Biochemist: The target is the FAD-binding FR-type domain of NADH-cytochrome b5 reductase 1 from Lodderomyces elongisporus: DKFQKFPLISKTQVSHNSAIYRFGLPNPTDTLNLPIGQHISIGTIIDGKEVVRSYTPISLGDQQGHFDLLIKTYENGNISRHVAEKQVGDFVEIRGPKGFFTYT

The starting antibody Fv, numbered sequentially along each chain, is: VH: QVQLEQSGAEVKKPGSSVKVSCKASGPFYMYYAISWVRQAPGQGLEWMGRIIIYDGKANYAQKFQGRVTFTADKSTATSYMELRSLKSEDTAVYYCARGLSPKLPGSFGVWGLGTTVTVSS VL: DIVMTQSPLSLPVIPGEPASISCRSSQSLLDSKGLERLDWYLQKPGQSPQLLIYLASNRASGVPDRFSGSGSGTDFTLTISRVEAEDVGVYYCLQSYQSLSLTFGGGTKLEIK

Computed backbone of the complex, before any changes:
């Protein structure tokens, strides 16, 4: 349940304000240990304060090497704009519930 | 503890080819570009090109276009540089290197120890 | 390709004194995001190159603060405020403005008098 950094490896625009963001896992055989119905959270610091928002990945539970988030970007949405400003290769801070990705 | 481990020294005859390996370690290794840089004896550094292990996409410096091929094996975390039609002036130390982040094409914070390739008749 | 020209080719220095190495590019290295795509490397005798400064002015981890980078556009300078014996080697600049066609400068050999 602590924030870890995951690189943005692709961004696929699906509408004028929505995109699928693909994040890499440390190894190509890693999977995201996220139970069905659970979510992950993206966080950042804005004006010295932690801002967090939750998302449910759209990728399959057994998907190896990456996970995907569908994110709609709102003009006043702190996290959605934070993520929309990232480029491929940038890292984003993400956390999940207990057991969220602890593979070494 | 990101490391780049290179294969050992090679002695080759003119006209042959050489294939040097570079094994990457550490989390997210497959998203960093691996660059190849060579240095002939007493000479400066020369960038040869780069490959990203994740998708196998490679780009080559113009000087080497047509003579060098980069390949990668995601499952072994290894990239390869193959230089063909070797000439005596290809005698050099060949380094692999990678940047501080996946979005930096340079800023090589990690270097292999180098692989000496000697081309002699 | 962008041509990188370093000067001087050789730089003898007295320990404890400052040193300055110049790198000039054939075109601006300032990208659309405001970053100067210029690195500095040191290659000590018998070793692999090591990164000193990235993006013109950022000191890489573990690099002593006597090393600093400055400059913009086409003119860049590496400054060593007080040269030490361990600083001997060949210094190279690298442009990565052309992300698919990187070029090194020719090198500057720093020697102790």
């Amino acid at each position: 349940d602590k924030f870890q950094k995951f690189p943005l490896i692709s961004k696929t625009q699906v509408s004028h304000n929505s995109a699928i963001y693909r994040f890499g896992l440390p190894n190509p055989t890693d999977t995201l240990n996220l139970p069905i119905g659970q979510h992950i959270s993206i966080g950042t610091i804005i004006d010295g304060k932690e801002v967090v928002r939750s998302y449910t990945p759209i990728s399959l539970g057994d998907q190896q090497g990456h996970f995907d988030l569908l994110i709609k970007t709102y003009e006043n949405g702190n996290i959605s704009r934070h993520v929309a400003e990232k480029q491929v290769g940038d890292f984003v801070e993400i956390r999940g519930p207990k057991g969220f990705f602890t593979y070494t | 503890q990101v490391q780049l481990e290179q294969s050992g020294a090679e002695v080759k005859k003119p006209g042959s080819s050489v294939k040097v390996s570079c094994k990457a370690s550490g989390p997210f290794y497959m998203y960093y570009a691996i660059s190849w840089v060579r240095q002939a004896p007493g000479q400066g550094l020369e960038w040869m090109g780069r490959i990203i292990i994740y998708d196998g996409k490679a780009n080559y410096a113009q000087k080497f276009q047509g003579r060098v091929t980069f390949t990668a094996d995601k499952s072994t975390a290894t990239s390869y540089m193959e230089l063909r039609s070797l000439k005596s002036e290809d005698t050099a130390v060949y380094y692999c290197a990678r940047g501080l982040s996946p979005k930096l094409p340079g800023s090589f914070g990690v270097w292999g120890l180098g692989t000496t390739v000697t081309v002699s008749s | 390709d962008i041509v990188m020209t370093q000067s001087p080719l050789s730089l003898p220095v007295i320990p404890g004194e400052p040193a300055s190495i110049s790198c000039r590019s054939s075109q601006s290295l300032l990208d659309s995001k405001g970053l100067e795509r210029l690195d500095w490397y040191l290659q000590k005798p018998g070793q692999s190159p090591q990164l000193l400064i990235y993006l013109a002015s950022n000191r890489a981890s573990g690099v002593p603060d006597r090393f600093s980078g400055s400059g913009s556009g086409t003119d860049f300078t590496l400054t060593i405020s007080r040269v030490e014996a361990e600083d001997v080697g060949v210094y190279y600049c690298l442009q990565s403005y052309q992300s698919l066609s990187l070029t090194f400068g020719g090198g500057t050999k720093l020697e102790i008098k």

Structural biologist: All the structures and binding effects here are computed predictions, and none is measured.

Biochemist: Briefly, how does VH F28N/Y32N change binding?

Structural biologist: It is predicted to erode binding severely, leaving no reliable pose. In CDR-H1, VH F28 packs against target F6, P7, G24, L25, P26 and F91, with a backbone-to-backbone hydrogen bond to P26, while VH Y32 only grazes target F91. A small, polar asparagine probably cannot cover that largely nonpolar patch, though either change could contribute.

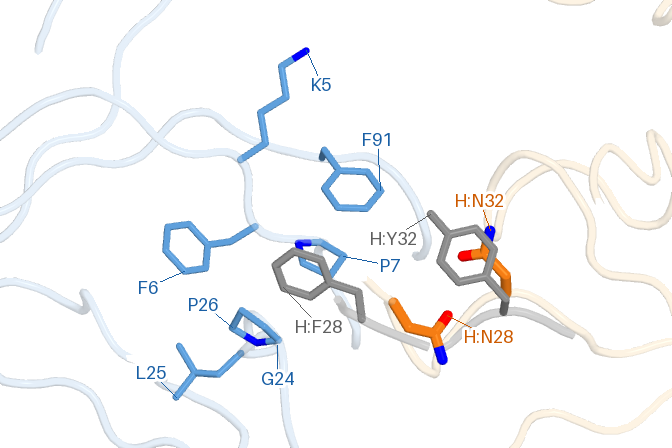
VH F28N/Y32N overlaid on the earlier pose near target P7, P26 and F91, with old side chains gray, new ones orange and target residues blue. In every panel, a dashed line is a polar contact in that particular model; the discussion ignores those that don't recur across predictions.

Biochemist: Can you tell me whether VH F28M/M30L damages the interface?

Structural biologist: Yes, predicted binding suffers badly, and the Fv cannot be placed with confidence. VH M30 normally rests against target N27 and P28. Both replacements are hydrophobic, so greasiness alone appears insufficient.

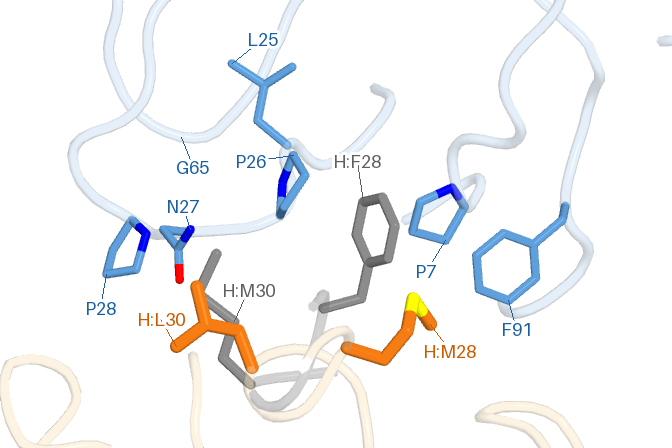
VH F28M/M30L overlaid on the earlier pose near target P7, N27, P28 and F91.

Biochemist: True or false: compared with the running best, VH F28V/Y29R changes binding very little.

Structural biologist: False; modelled binding deteriorates sharply, with no trustworthy complex. Valine has much less reach than phenylalanine, and arginine puts a charge where the VH Y29 ring lies against target P28. Either could be costly.

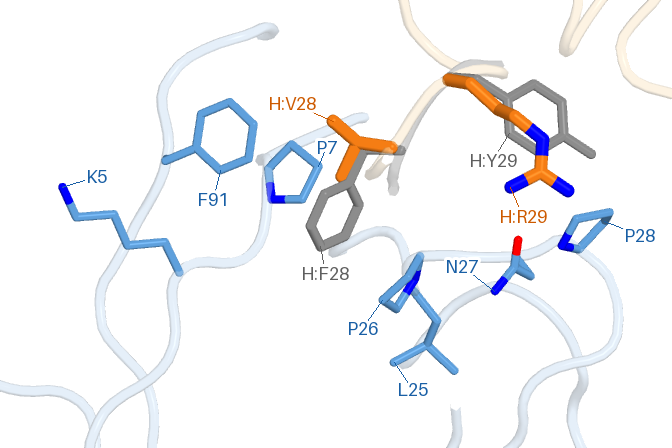
VH F28V/Y29R overlaid on the earlier pose near target P26, P28 and F91.

Biochemist: Does VH F28I favour or disfavour binding?

Structural biologist: It strongly disfavours predicted binding, and this change alone makes the pose uncertain. Isoleucine stays hydrophobic but is branched and shorter. I infer that the patch around target P7, P26 and F91 needs a broad, flat ring.

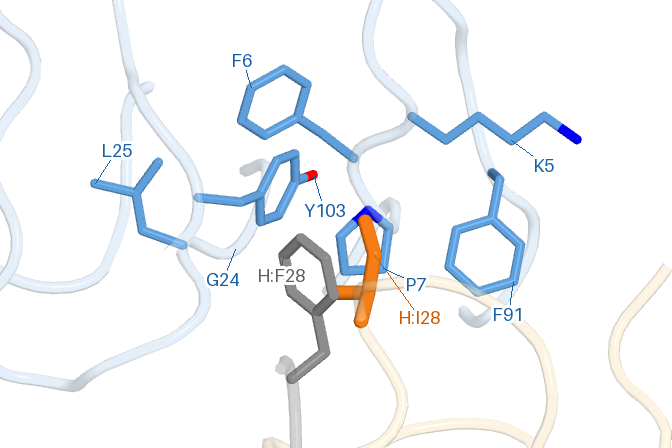
VH F28I near target P7, G24, L25 and F91.

Biochemist: Should I expect VH Y29K to boost binding?

Structural biologist: No, expect a decline. Lysine gains a hydrogen bond to target N27 but gives up the packing on target P28, and VH P102 in CDR-H3 loses touch with target G89. Aromatic rings sit well against proline, and the new bond apparently does not make up for that loss.

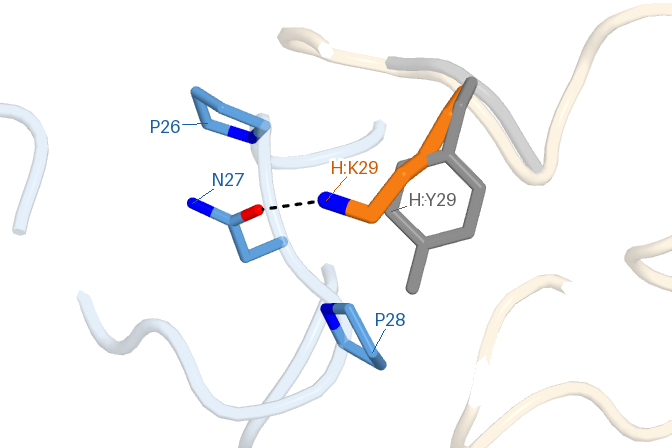
VH Y29K near target P26, N27 and P28.

Biochemist: What does VH F28L/Y29R do?

Structural biologist: It greatly erodes predicted binding, and no dependable pose emerges. The rings that meet target P26 and P28 both disappear, and leucine with arginine seems a poor substitute.

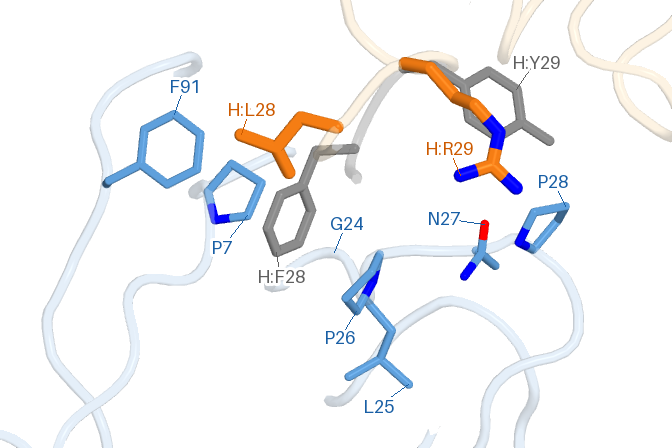
VH F28L/Y29R overlaid on the earlier pose near target P26, P28 and F91.

Biochemist: Would VH Y31W/Y32D damage the interface?

Structural biologist: Yes, binding is expected to suffer heavily, with the docking left unresolved. VH Y31 packs on target P7, I9 and G24 and hydrogen-bonds to the backbone of target G65. Tryptophan may be too bulky there, or aspartate unwelcome near target F91.

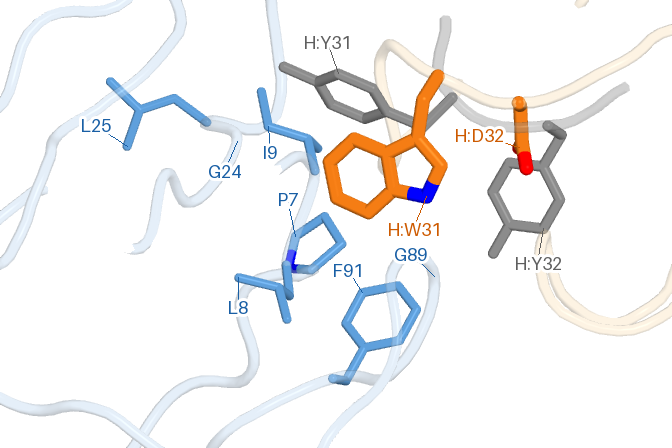
VH Y31W/Y32D overlaid on the earlier pose near target P7, I9, G24 and F91.

Biochemist: True or false: VH Y29F/Y31R makes little difference to binding.

Structural biologist: False; predicted binding deteriorates steeply, without a convincing pose. VH 29 keeps a ring, so I suspect the arginine, which brings charge to the nonpolar surface at target I9 and G24. The pair cannot prove that.

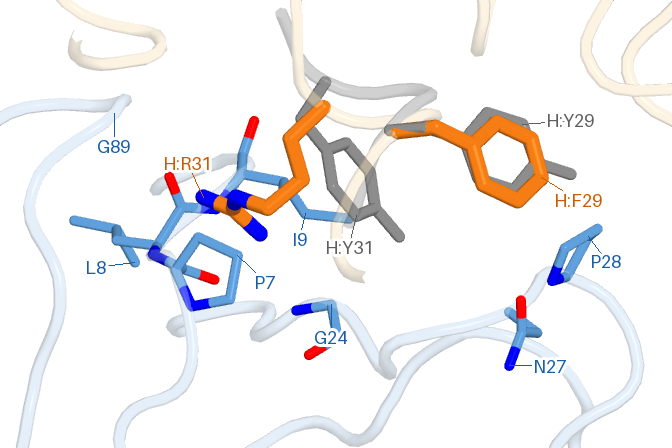
VH Y29F/Y31R overlaid on the earlier pose near target I9, G24 and P28.

Biochemist: Comment on whether VH F28I/Y31H favours binding.

Structural biologist: It heavily disfavours modelled binding, and the placement is again unreliable. VH F28I does this by itself, so we learn little about the smaller, more polar histidine facing target I9.

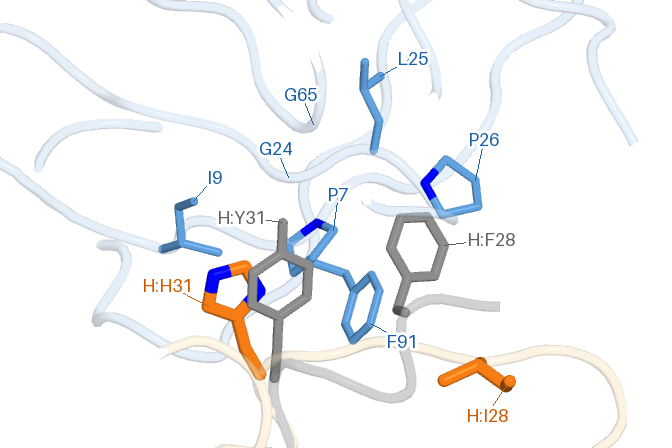
VH F28I/Y31H overlaid on the earlier pose near target P7, I9, G24 and F91.

Biochemist: Should I expect a boost from VH P102H/K103L?

Structural biologist: No, expect a large decline, with no credible pose. VH P102 packs on target G89 and F91, while VH K103 lies against target G89 and D90, forming a salt bridge with the aspartate. Leucine cannot supply that charge, and histidine may also fit poorly.

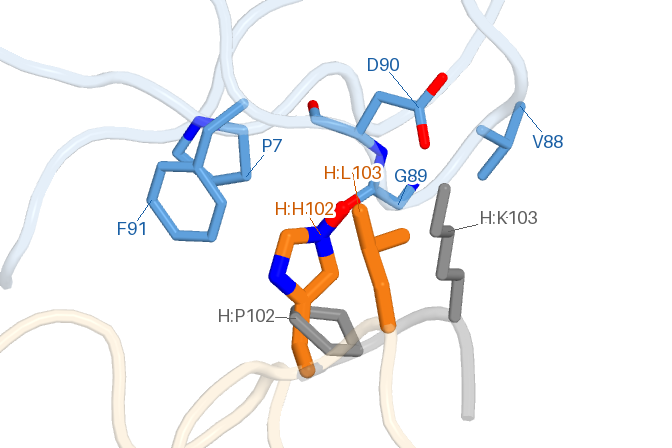
VH P102H/K103L near target G89, D90 and F91.

Biochemist: How does VH F28I with VL K33N change binding?

Structural biologist: It erodes predicted binding drastically, leaving the pose in doubt. VL K33, in CDR-L1, only brushes target Q87, and asparagine there does not rescue the missing VH ring. The starting design is still the running best.

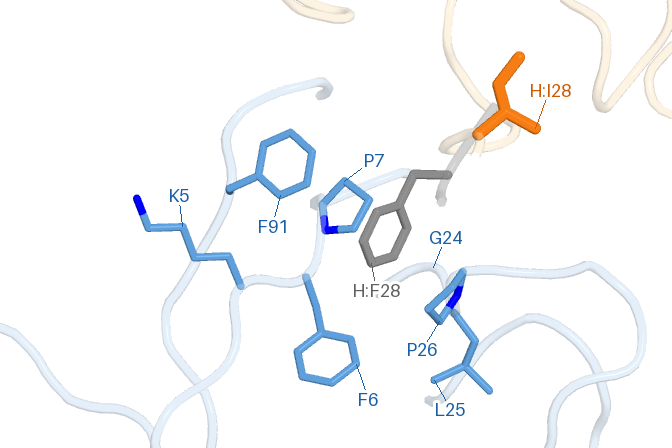
VH F28I overlaid on the earlier pose near target P7, P26 and F91.

Biochemist: Can you tell me whether VH P102L damages the interface?

Structural biologist: No, it likely benefits binding, and this variant becomes the running best. Leucine keeps proline's contacts with target G89 and F91 and also reaches target P7, while VH K103 gains a hydrogen bond to target Q87. The longer nonpolar side chain probably covers these strand residues more fully.

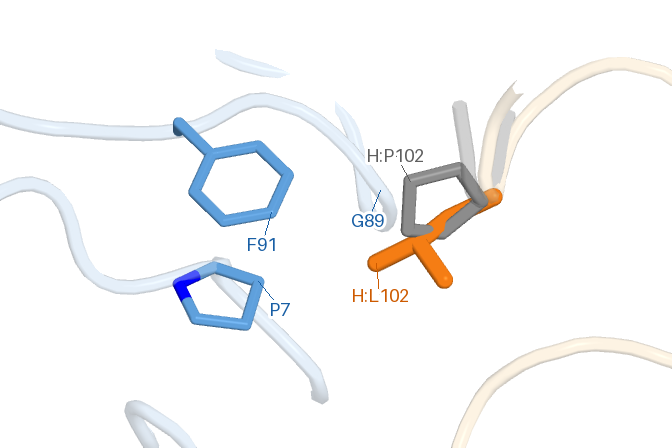
VH P102L near target P7, G89 and F91.

Biochemist: True or false: compared with the running best, VH Y31F/S101N changes binding very little.

Structural biologist: False; predicted binding improves, and both changes carry forward. VH F31 still packs on target I9 and G24 but has no hydroxyl to bond with target G65, suggesting that the ring is the useful part. VH 101 makes no consistent target contact as serine or asparagine. The contacts don't explain the gain, and neither change can be credited alone.

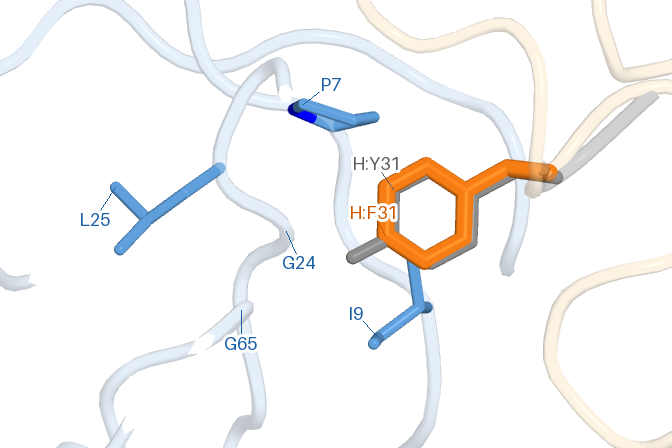
VH Y31F near target I9, G24 and G65.

Biochemist: Does VH F28L/Y29T favour or disfavour binding?

Structural biologist: It strongly disfavours predicted binding, and the pose shifts. Leucine keeps target P7, P26 and F91, along with the backbone hydrogen bond, but loses G24, L25 and Y103, which VH F28 touches in the running best. Threonine finds no lasting contact, and framework residue VH K74 also leaves target P28. The smaller side chains seem to cover too little surface.

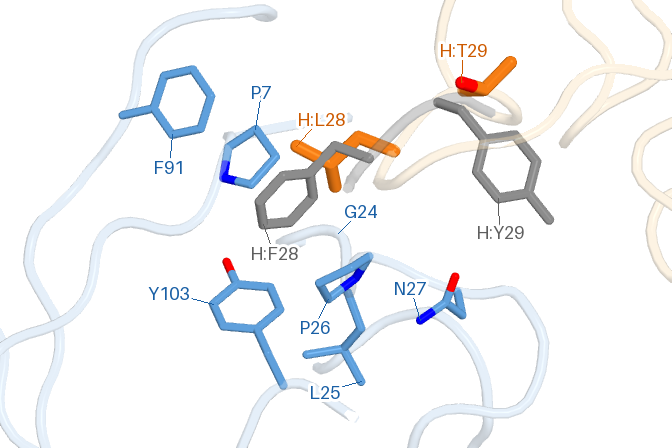
VH F28L/Y29T near target G24, L25, P26 and Y103.

Biochemist: Should I expect VH Y29F with VL K33S to boost binding?

Structural biologist: Yes, a boost is likely, and this becomes the running best. Phenylalanine packs on target P28 just as tyrosine does. Serine drops the hydrogen bond that VL K33 makes to target Q87 in the previous running best, with no regular contact in its place. That bond and the tyrosine hydroxyl both look dispensable, but the contacts do not reveal where the gain comes from.

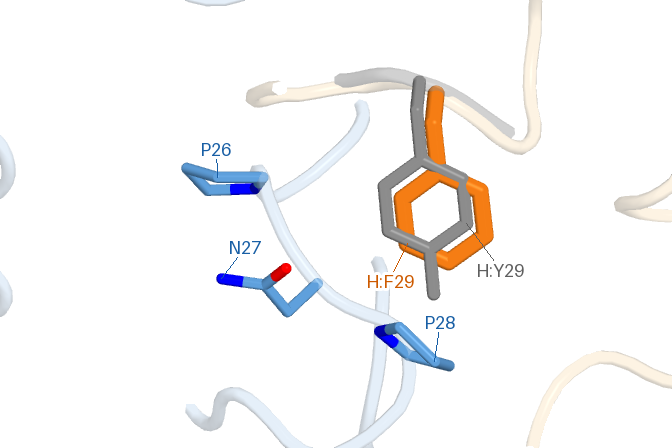
VH Y29F near target P26, N27 and P28.

Biochemist: Briefly, how does VH P27V/L102P change binding?

Structural biologist: It is predicted to erode binding greatly. VH P27 only skims target P26, whereas valine packs on target P26 and Y103, and VH F28 gains target F6. However, proline at VH 102 keeps only target F91, losing P7 and G89, and VH Y54 in CDR-H2 loses its hydrogen bonds to target R22 and H66. Undoing the helpful leucine probably contributes, though valine may share the blame.

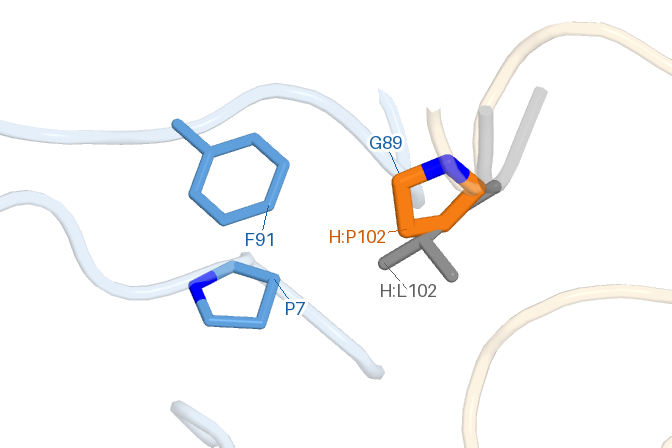
VH L102P near target P7, G89 and F91.

Biochemist: Which design comes out best overall?

Structural biologist: The one carrying VH Y29F/Y31F/S101N/P102L and VL K33S, which has a confidently modelled interface and is predicted to bind far better than the start: VH: QVQLEQSGAEVKKPGSSVKVSCKASGPFFMFYAISWVRQAPGQGLEWMGRIIIYDGKANYAQKFQGRVTFTADKSTATSYMELRSLKSEDTAVYYCARGLNLKLPGSFGVWGLGTTVTVSS VL: DIVMTQSPLSLPVIPGEPASISCRSSQSLLDSSGLERLDWYLQKPGQSPQLLIYLASNRASGVPDRFSGSGSGTDFTLTISRVEAEDVGVYYCLQSYQSLSLTFGGGTKLEIK

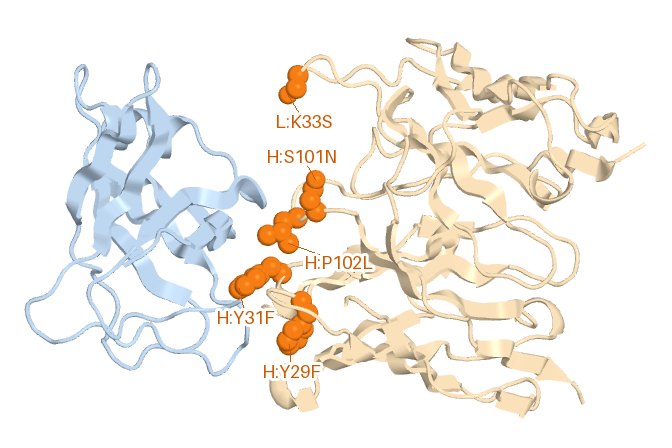
The final complex, with the target pale blue, the binder pale orange and side chains that differ from the start as orange spheres.

Biochemist: What does this target want from a binder?

Structural biologist: The predictions favour broad nonpolar packing supported by polar contacts. Keep phenylalanine at VH 28, against target P7, G24, L25, P26, F91 and Y103, with its backbone bonded to P26. They also favour rings at VH 29, on target P28, and VH 31, on target I9 and G24; neither appears to need a hydroxyl. At VH 102, leucine is preferred to proline and spans target P7, G89 and F91.

Around that core, VH K103 pairs with target D90 and hydrogen-bonds to Q87, VH Y54 packs on target I9 and bonds to R22 and H66, and VH M30 and K74 meet target P28. These are sensible to keep, though no variant changes any of them alone.

Above all, the predictions argue against nonaromatic side chains at VH 28, even hydrophobic ones, and they also disfavour lysine at VH 29. With less certainty, because the evidence comes from paired changes, they discourage extra bulk or charge at VH 31 and giving up the salt bridge to target D90.